# Tuning a nanobody against ribosomal protein uS8

The starting design was a 125-residue nanobody (VHH) modelled against uS8, a protein of the small ribosomal subunit, with all three CDRs and a little framework touching the target. The structures here were predicted, and every verdict on binding was computed from their interfaces rather than measured.

Target sequence: MSLQDPIANFLTSIRNAQKARKKSIFSTYSKIKYEIAKILEKEGYIQNCDLKKKKFFCIKIVLKYFQKQPVIENIKRISKPGLRIYSKKKDIPKIMGGMGIVILSTSKGIMTDKKARKMNLGGEIICSIS

Starting nanobody: QVQLVESGGGSVQAGGSLRLSCAASGKNYIIDLVGWFRQAPGKEREGVAALIIDYGTTYYADSVKGRFTVSLDNAKNTVYLQMNSLKPEDTALYYCAAIARPRSDRHGYNELTYWGQGTQVTVSA

The predicted pose of the binder on its target:
Amino acid sequence: MSLQDPIANFLTSIRNAQKARKKSIFSTYSKIKYEIAKILEKEGYIQNCDLKKKKFFCIKIVLKYFQKQPVIENIKRISKPGLRIYSKKKDIPKIMGGMGIVILSTSKGIMTDKKARKMNLGGEIICSIS
Amino acid sequence: QVQLVESGGGSVQAGGSLRLSCAASGKNYIIDLVGWFRQAPGKEREGVAALIIDYGTTYYADSVKGRFTVSLDNAKNTVYLQMNSLKPEDTALYYCAAIARPRSDRHGYNELTYWGQGTQVTVSA
């Protein structure tokens, strides 16, 4: 039995939906998915996210396009259940020279690389977006 | 383990009000979302309302918007569903459900869904 990675599945669903030029996607609710979605919204990578009902409560993500191209060019899962990736506060990577973001799980919560550096925190590197 | 206990159900005439309670218990667990579902005889279970505890974000089904309100009492670890202007169509068995994680799982890697046994709401014309 391979390890389950709901975060990887969530990020892949966003990636696939953007390739298919869909307006929105739904993903089953979890705390970490919702926090990732809120960061994507705040950073301008998605139009918005809401709590919605299908068979179960879900996160609805409204995808963002500029001139018919996805705003998210690249979205990658980094730390995985079978291989967790951590970074010290000094070693937090910059994506595209700071034009992208890294999302980290820190002792103070889920946050961007910029916020983690400002707060002098390291943590687990969840994913990158550019 | 998380246990959920619903209460506050009963019979009421159309136009009346009821307040349902969902009391959660469970040592070393944190509840991130509480949802209310209902199931009328012969129908599929449907989501009615939900609350994301940390953010205060709410959801309401279109059929109950403006009539139902979800709220939290942190001191009692209890979520309420205030149901006003009740209609016969609101008659159903009401369940609460919680998405919860062990306290050691700070960010929700290992969340599970827990269900209550339900409380009956009957609205007569």
């Amino acid at each position: 039995m391979s390890l389950q990675d709901p975060i990887a599945n969530f990020l892949t669903s966003i990636r696939n939906a953007q390739k298919a030029r869909k307006k929105s996607i739904f993903s089953t609710y979890s705390k970490i998915k919702y926090e990732i979605a809120k960061i994507l919204e705040k950073e301008g990578y998605i139009q918005n996210c809401d709590l919605k009902k299908k068979k179960f409560f879900c996160i609805k993500i409204v995808l963002k396009y500029f001139q018919k191209q996805p705003v998210i060019e690249n979205i990658k899962r980094i730390s995985k259940p079978g291989l967790r990736i951590y970074s010290k506060k000094k070693d937090i990577p910059k994506i595209m020279g700071g034009m992208g973001i890294v999302i980290l799980s820190t002792s103070k919560g889920i946050m961007t690389d910029k916020k983690a550096r400002k707060m002098n925190l390291g943590g687990e590197i969840i994913c990158s977006i550019s | 383990q998380v246990q959920l206990v619903e209460s506050g159900g009963g019979s009421v005439q159309a136009g009346g009000s009821l307040r349902l309670s969902c009391a959660a218990s469970g040592k070393n667990y944190i509840i991130d979302l509480v949802g209310w579902f209902r199931q009328a005889p012969g129908k599929e279970r449907e989501g009615v309302a939900a609350l994301i505890i940390d953010y205060g974000t709410t959801y309401y089904a279109d059929s109950v918007k403006g009539r139902f309100t979800v709220s939290l009492d942190n001191a009692k670890n209890t979520v309420y569903l205030q149901m006003n202007s009740l209609k016969p169509e609101d008659t159903a068995l009401y369940y609460c459900a919680a998405i919860a994680r062990p306290r050691s799982d700070r960010h929700g890697y290992n969340e599970l869904t827990y269900w209550g046994q339900g409380t009956q709401v009957t609205v007569s014309a």

Numbering runs sequentially along each chain and follows no antibody scheme. The binder's Leu33 (CDR1), Phe37 (framework), Ala50, Ile52 and Tyr59 (CDR2) and Ile99 (CDR3) covered a largely hydrophobic patch formed by target Tyr29, Tyr34, Leu51 and Phe57. Binder Tyr55 and Thr57 met the target helix bearing Tyr34 and Glu35. The binder's Asp32, Arg101 and Glu111 surrounded target Lys31, while its His107 and Tyr109 reached target Ile32, Ser105 and Ile7.

Each round began from the current lead, initially this design.

## Round 1: Y55E

Y55E was predicted to leave complex formation essentially unaffected. In CDR2, Tyr55 had rested against target Tyr34 and Glu35, hydrogen bonding to the latter. Glutamate gave that up for a salt bridge with target Lys38, but also put a negative charge near Glu35. The attraction may have offset the costs.

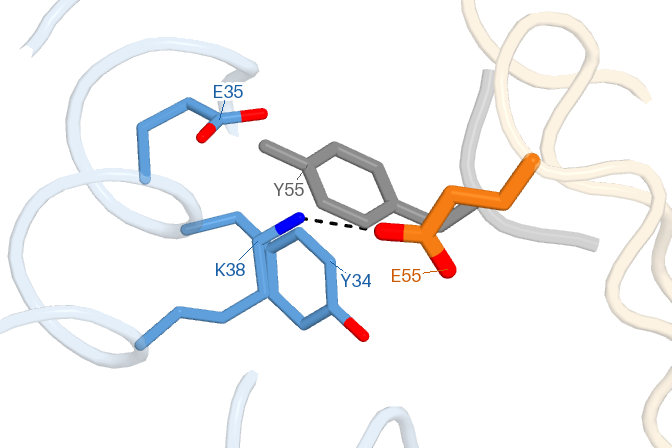
Y55E beside target Tyr34, Glu35 and Lys38, with the old side chain in gray, the new one in orange and target residues in blue. Dashes in these pictures mark polar contacts in a single prediction; the discussion ignores those that don't recur across predictions.

## Round 2: Y55M

In the model, Y55M in the binder left binding about as it was. Flexible, nonpolar methionine kept the packing against target Tyr34 and Glu35 without the hydrogen bond, suggesting that bond was dispensable. Elsewhere, contacts with target Phe56 appeared, and binder His107 lost its backbone bond to target Ile32.

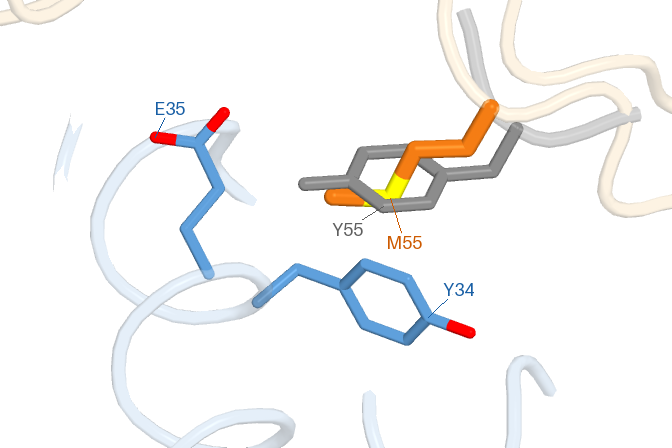
Y55M with target Tyr34 and Glu35.

## Round 3: Y55N

The Y55N variant's predicted binding paralleled that of the current lead. The short asparagine found no consistent partner, and binder Ile52 and Thr57 also lost contacts. The framework gained some with target Lys55 and Phe56, which may have compensated.

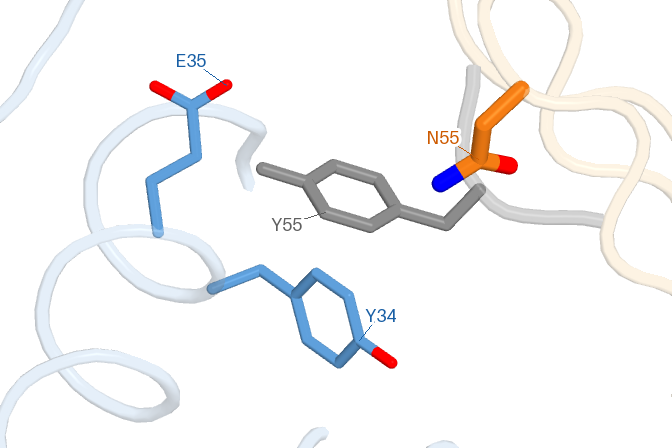
Y55N with target Tyr34 and Glu35.

## Round 4: D32N and Y59K

Carrying D32N and Y59K, the binder roughly matched the current lead in computed binding. In CDR1, Asn32 lay against target Lys31 just as the similarly shaped aspartate had. In CDR2, Lys59 exchanged tyrosine's broad contact with target Leu51, Lys52, Lys53 and Phe57 for a salt bridge to target Asp50. The two effects could not be separated, and neither substitution was kept.

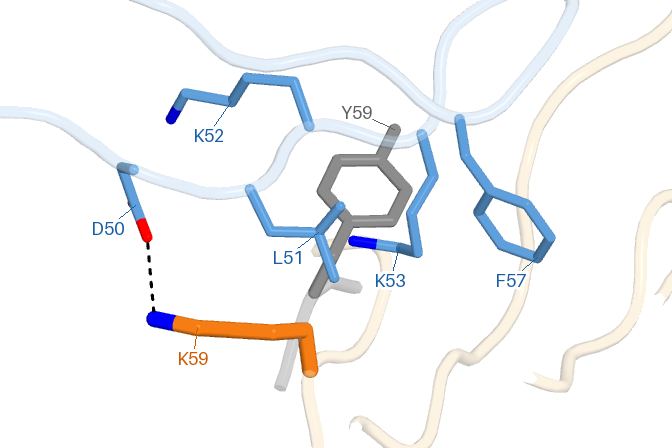
Y59K with target Asp50, Leu51, Lys52, Lys53 and Phe57.

## Round 5: R106D and H107F

With R106D and H107F, both in CDR3, predicted affinity was lower than the current lead's. Arg106 had only grazed target Lys31 and Ser107, whereas His107 had hydrogen bonded to target Ser105 and, backbone to backbone, to target Ile32. The variant could not be placed reliably on the target. Phenylalanine lacks histidine's hydrogen-bonding nitrogens, but the neighbouring charge reversal could also have been responsible.

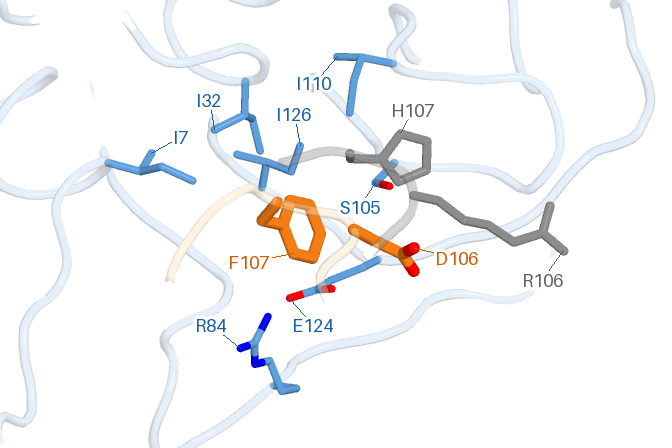
R106D and H107F, with target residues including Ile32, Arg84, Ser105 and Glu124.

## Round 6: L33V and Y109V

L33V with Y109V left the nanobody a comparable binder by prediction. Val33 still touched target Tyr29 but traded Leu51 for Phe57, and Val109 in CDR3 met target Pro6 and Ile32 where tyrosine had met Ile7. The binder shifted, bringing its Phe37 against target Lys53, Lys55 and Phe56, perhaps accommodating the smaller side chains. The starting design remained the lead.

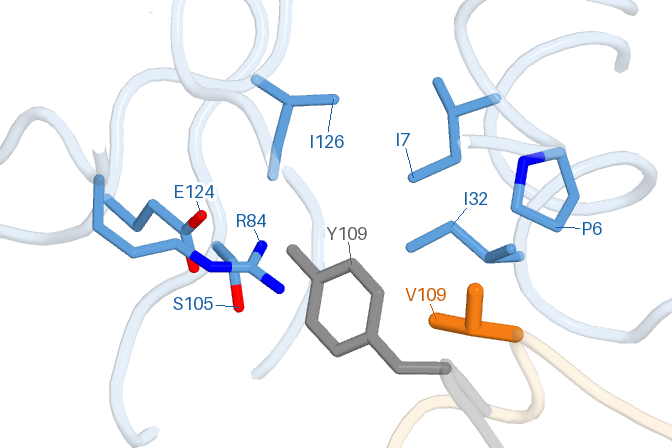
Y109V, with target residues including Pro6, Ile7 and Ile32.

## Round 7: Y55H

Y55H likely favored complex formation, according to the prediction. Histidine preserved tyrosine's packing against target Tyr34 and Glu35 and its hydrogen bond to Glu35, and it also touched target Lys38. A compact polar ring seemed to suit this mix of aromatic and charged neighbours, and unlike the earlier replacements here it cost no contacts elsewhere. Y55H was carried forward as the current lead.

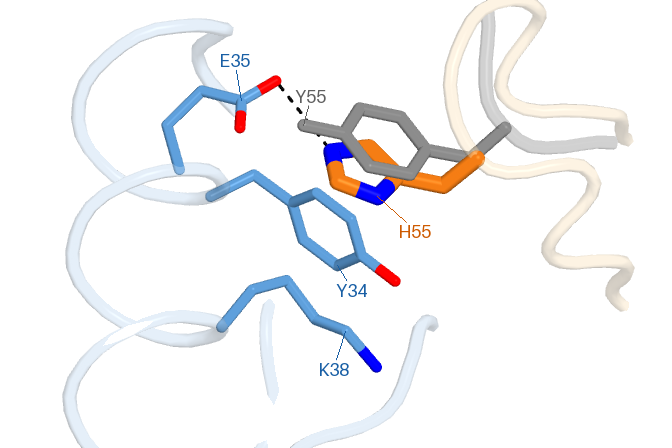
Y55H with target Tyr34, Glu35 and Lys38.

## Round 8: L33H

As modelled, L33H in the binder greatly weakened binding. Leucine had nestled against target Tyr29 and Leu51, and with histidine no trustworthy arrangement of the complex emerged. A plausible reason is that burying a polar ring in a hydrophobic patch strips away water without replacing its hydrogen bonds.

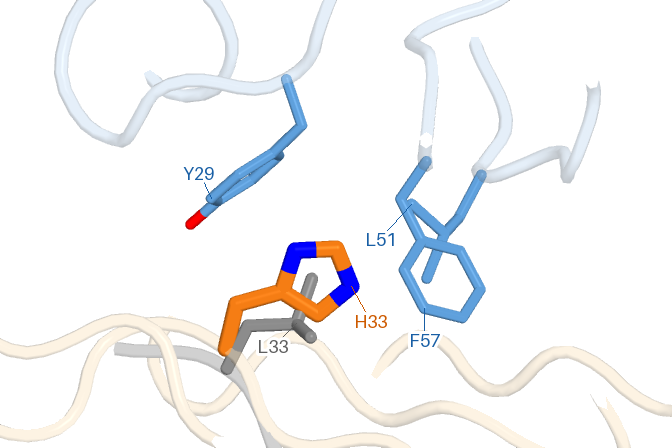
L33H laid onto the earlier design's pose, with target Tyr29, Leu51 and Phe57.

## Round 9: H55R

The H55R variant underperformed the current lead in predicted binding. Arginine still lay against target Tyr34 and Lys38, and it formed a salt bridge with Glu35 where histidine had hydrogen bonded. However, binder Ile52, Thr57 and Tyr59 each lost a contact, while the framework gained some. The longer side chain may have unsettled CDR2 by more than a salt bridge could repay.

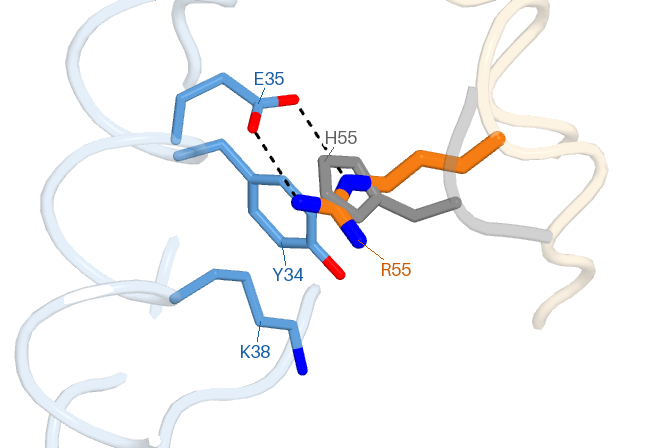
H55R with target Tyr34, Glu35 and Lys38.

## Round 10: I52V and E111L

The binder carrying I52V and E111L fell short of the current lead in computed binding. One carbon smaller than isoleucine, Val52 kept target Tyr29 but no longer reached Tyr34 or Leu51. In CDR3, Leu111 touched target Ser30, giving up glutamate's packing on target Lys31 and its hydrogen bond to that backbone. Either loss could have mattered, and new contacts with target Phe56 did not rescue the pair.

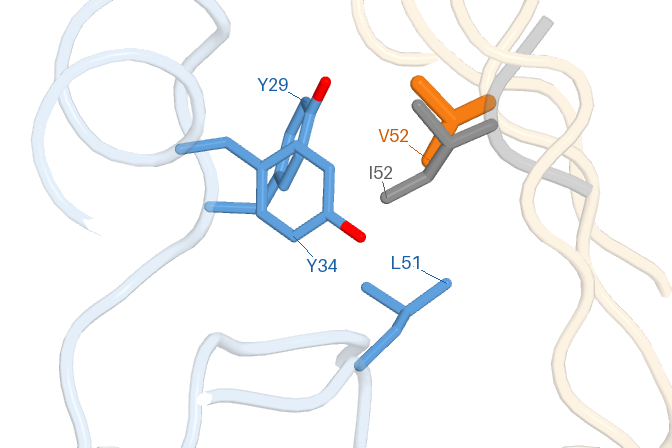
I52V with target Tyr29, Tyr34 and Leu51.

## Round 11: Y109E and E111G

With Y109E and E111G, predicted affinity was higher than the current lead's. In that lead, binder Tyr109 lay against target Ile7, Ile32 and Arg84 and hydrogen bonded to Arg84 and Glu124. Glutamate retained both isoleucine contacts and made a salt bridge with Arg84, although it sat near the like-charged Glu124. Gly111 gave up the old contacts with target Lys31 and made no lasting new ones.

Elsewhere, binder Phe37, Ala97 and Ile99 gained target Phe56, while binder Leu33 lost target Leu51. The salt bridge, glycine's backbone freedom or both may have helped, but neither substitution was tested alone. Both joined Y55H in the current lead.

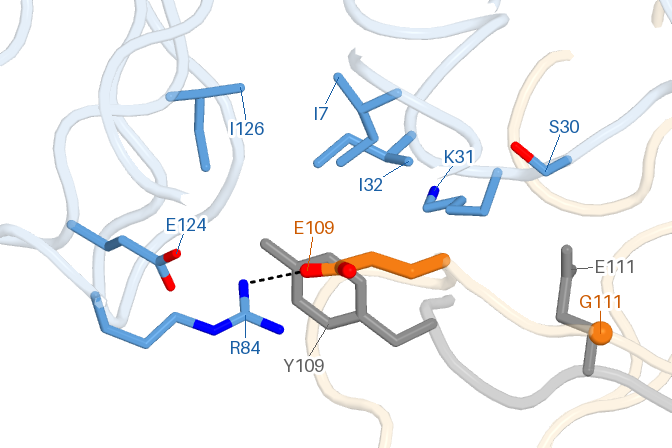
Y109E and E111G, with target residues including Ile7, Lys31, Ile32, Arg84 and Glu124.

## Round 12: T58R

T58R was predicted to strongly disfavor complex formation. Thr58 in CDR2 had only brushed target Leu51, and arginine found no stable partner, so their own contacts did not explain the drop. The harm may have been indirect: despite gains elsewhere, binder Ile52 lost target Tyr29, and binder His55 and Thr57 both lost target Tyr34.

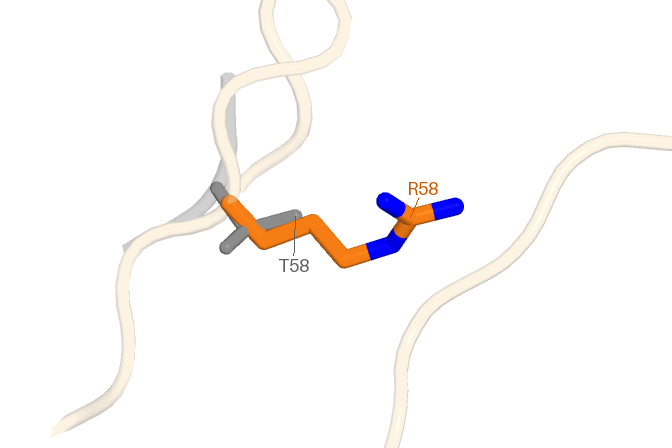
T58R, with the old binder laid onto the new pose and no target residue near enough to draw.

## Round 13: D32V

By computation, D32V in the binder sharply weakened binding. Asp32 had sat against target Lys31, and the valine variant yielded no dependable placement. Since asparagine had been tolerated alongside Y59K in an earlier lead, polarity or shape may have mattered more here than charge. Valine is nonpolar and branches close to the backbone, which could also have disturbed CDR1.

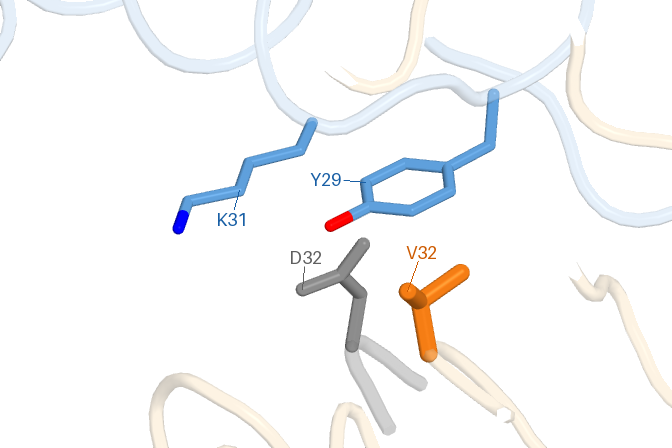
D32V with target Tyr29 and Lys31.

## Round 14: Y59D

The Y59D variant's expected binding trailed that of the current lead. Aspartate formed a salt bridge with target Lys53 but surrendered the ring's packing across target Leu51, Lys52, Lys53 and Phe57, and binder Ile52 and Thr57 lost contacts too. Lysine had shed the same packing in round 4 without a net penalty, though paired with D32N in a different lead. Aspartate's short reach or negative charge may therefore have contributed.

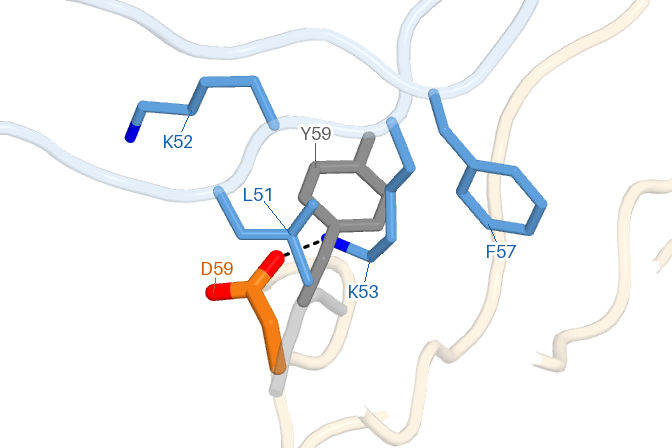
Y59D with target Leu51, Lys52, Lys53 and Phe57.

## Round 15: L33R

L33R left the nanobody a far weaker binder in the prediction. Leu33 in the current lead touched target Tyr29 and Phe57, and the arginine variant had no convincing bound position. As with histidine, the likely problem was a group that prefers water being pushed into a hydrophobic patch, this time with extra length and a full charge.

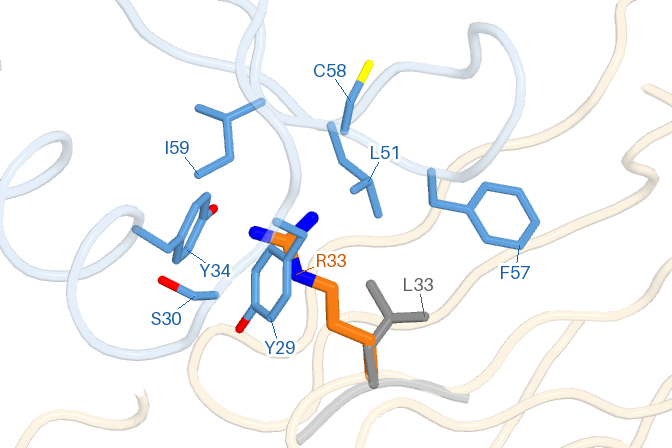
L33R laid onto the earlier design's pose, with target residues including Tyr29, Tyr34, Leu51 and Phe57.

## Round 16: L33Y and Y59F

Carrying L33Y and Y59F, the binder fell far behind the current lead in modelled binding. Tyr33 added target Leu51 to leucine's contacts with Tyr29 and Phe57, while Phe59 held target Leu51 and Lys53 but lost Lys52 and Phe57. CDR2 also lost contacts with target Tyr29 and Tyr34. The bulkier residue at 33 may have wedged that loop away, although the missing hydroxyl at 59 could share the blame.

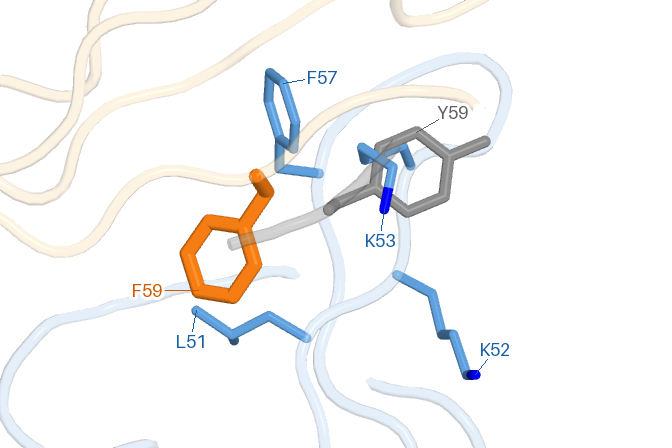
Y59F with target Leu51, Lys52, Lys53 and Phe57.

## Round 17: T57M and H107D

With T57M and H107D, computed affinity was lower than the current lead's. Met57 only skimmed target Tyr34, to which threonine had hydrogen bonded. Asp107 kept the backbone bond and packing with target Ile32, touched target Ile110 and hydrogen bonded to target Ser105. It also replaced histidine's hydrogen bond to target Glu124 with a close approach of like charges. That repulsion or the lost Tyr34 bond could explain the result, and the pair was dropped.

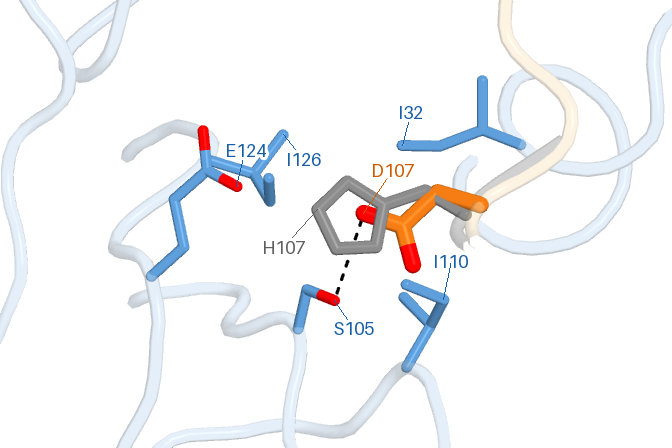
H107D with target Ile32, Ser105, Ile110, Glu124 and Ile126.

## The best design

The overall best was the round 11 design, carrying Y55H, Y109E and E111G. Its predicted binding was far better than the starting design's, and its interface was modelled with confidence.

Final sequence: QVQLVESGGGSVQAGGSLRLSCAASGKNYIIDLVGWFRQAPGKEREGVAALIIDHGTTYYADSVKGRFTVSLDNAKNTVYLQMNSLKPEDTALYYCAAIARPRSDRHGENGLTYWGQGTQVTVSA

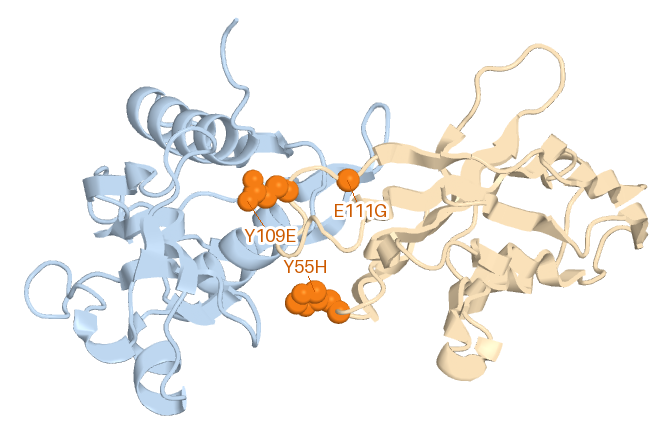
The whole final complex, with the target in pale blue, the binder in pale orange and the side chains changed from the start as orange spheres.

## What this target wants from a binder

The predictions favored closely fitted nonpolar cover over target Tyr29, Tyr34, Leu51, Phe56 and Phe57, supplied largely by binder Leu33, Phe37, Ile52, Tyr59 and Ile99. Position 33 did best with a modest aliphatic side chain: valine was tolerated in a pair, whereas histidine, arginine and tyrosine (the last with Y59F) fared very poorly. Isoleucine at 52 and tyrosine at 59 were the safest choices.

Along the target helix bearing Tyr34 and Glu35, they favored histidine at binder position 55, with Thr57 hydrogen bonding nearby. Beside target Lys31, they preferred a small polar residue at binder position 32. In CDR3, the favored arrangement had His107 and Gly108 bonded to the target backbone around Ile32, and Glu109, introduced together with Gly111, paired with target Arg84.

They argued against valine at binder position 32, arginine at 55 or 58, and aspartate at 59, and both pairs that replaced His107 lost ground. A new salt bridge did not reliably improve predicted binding, particularly when CDR2 loosened its hold on target Tyr29 and Tyr34 at the same time.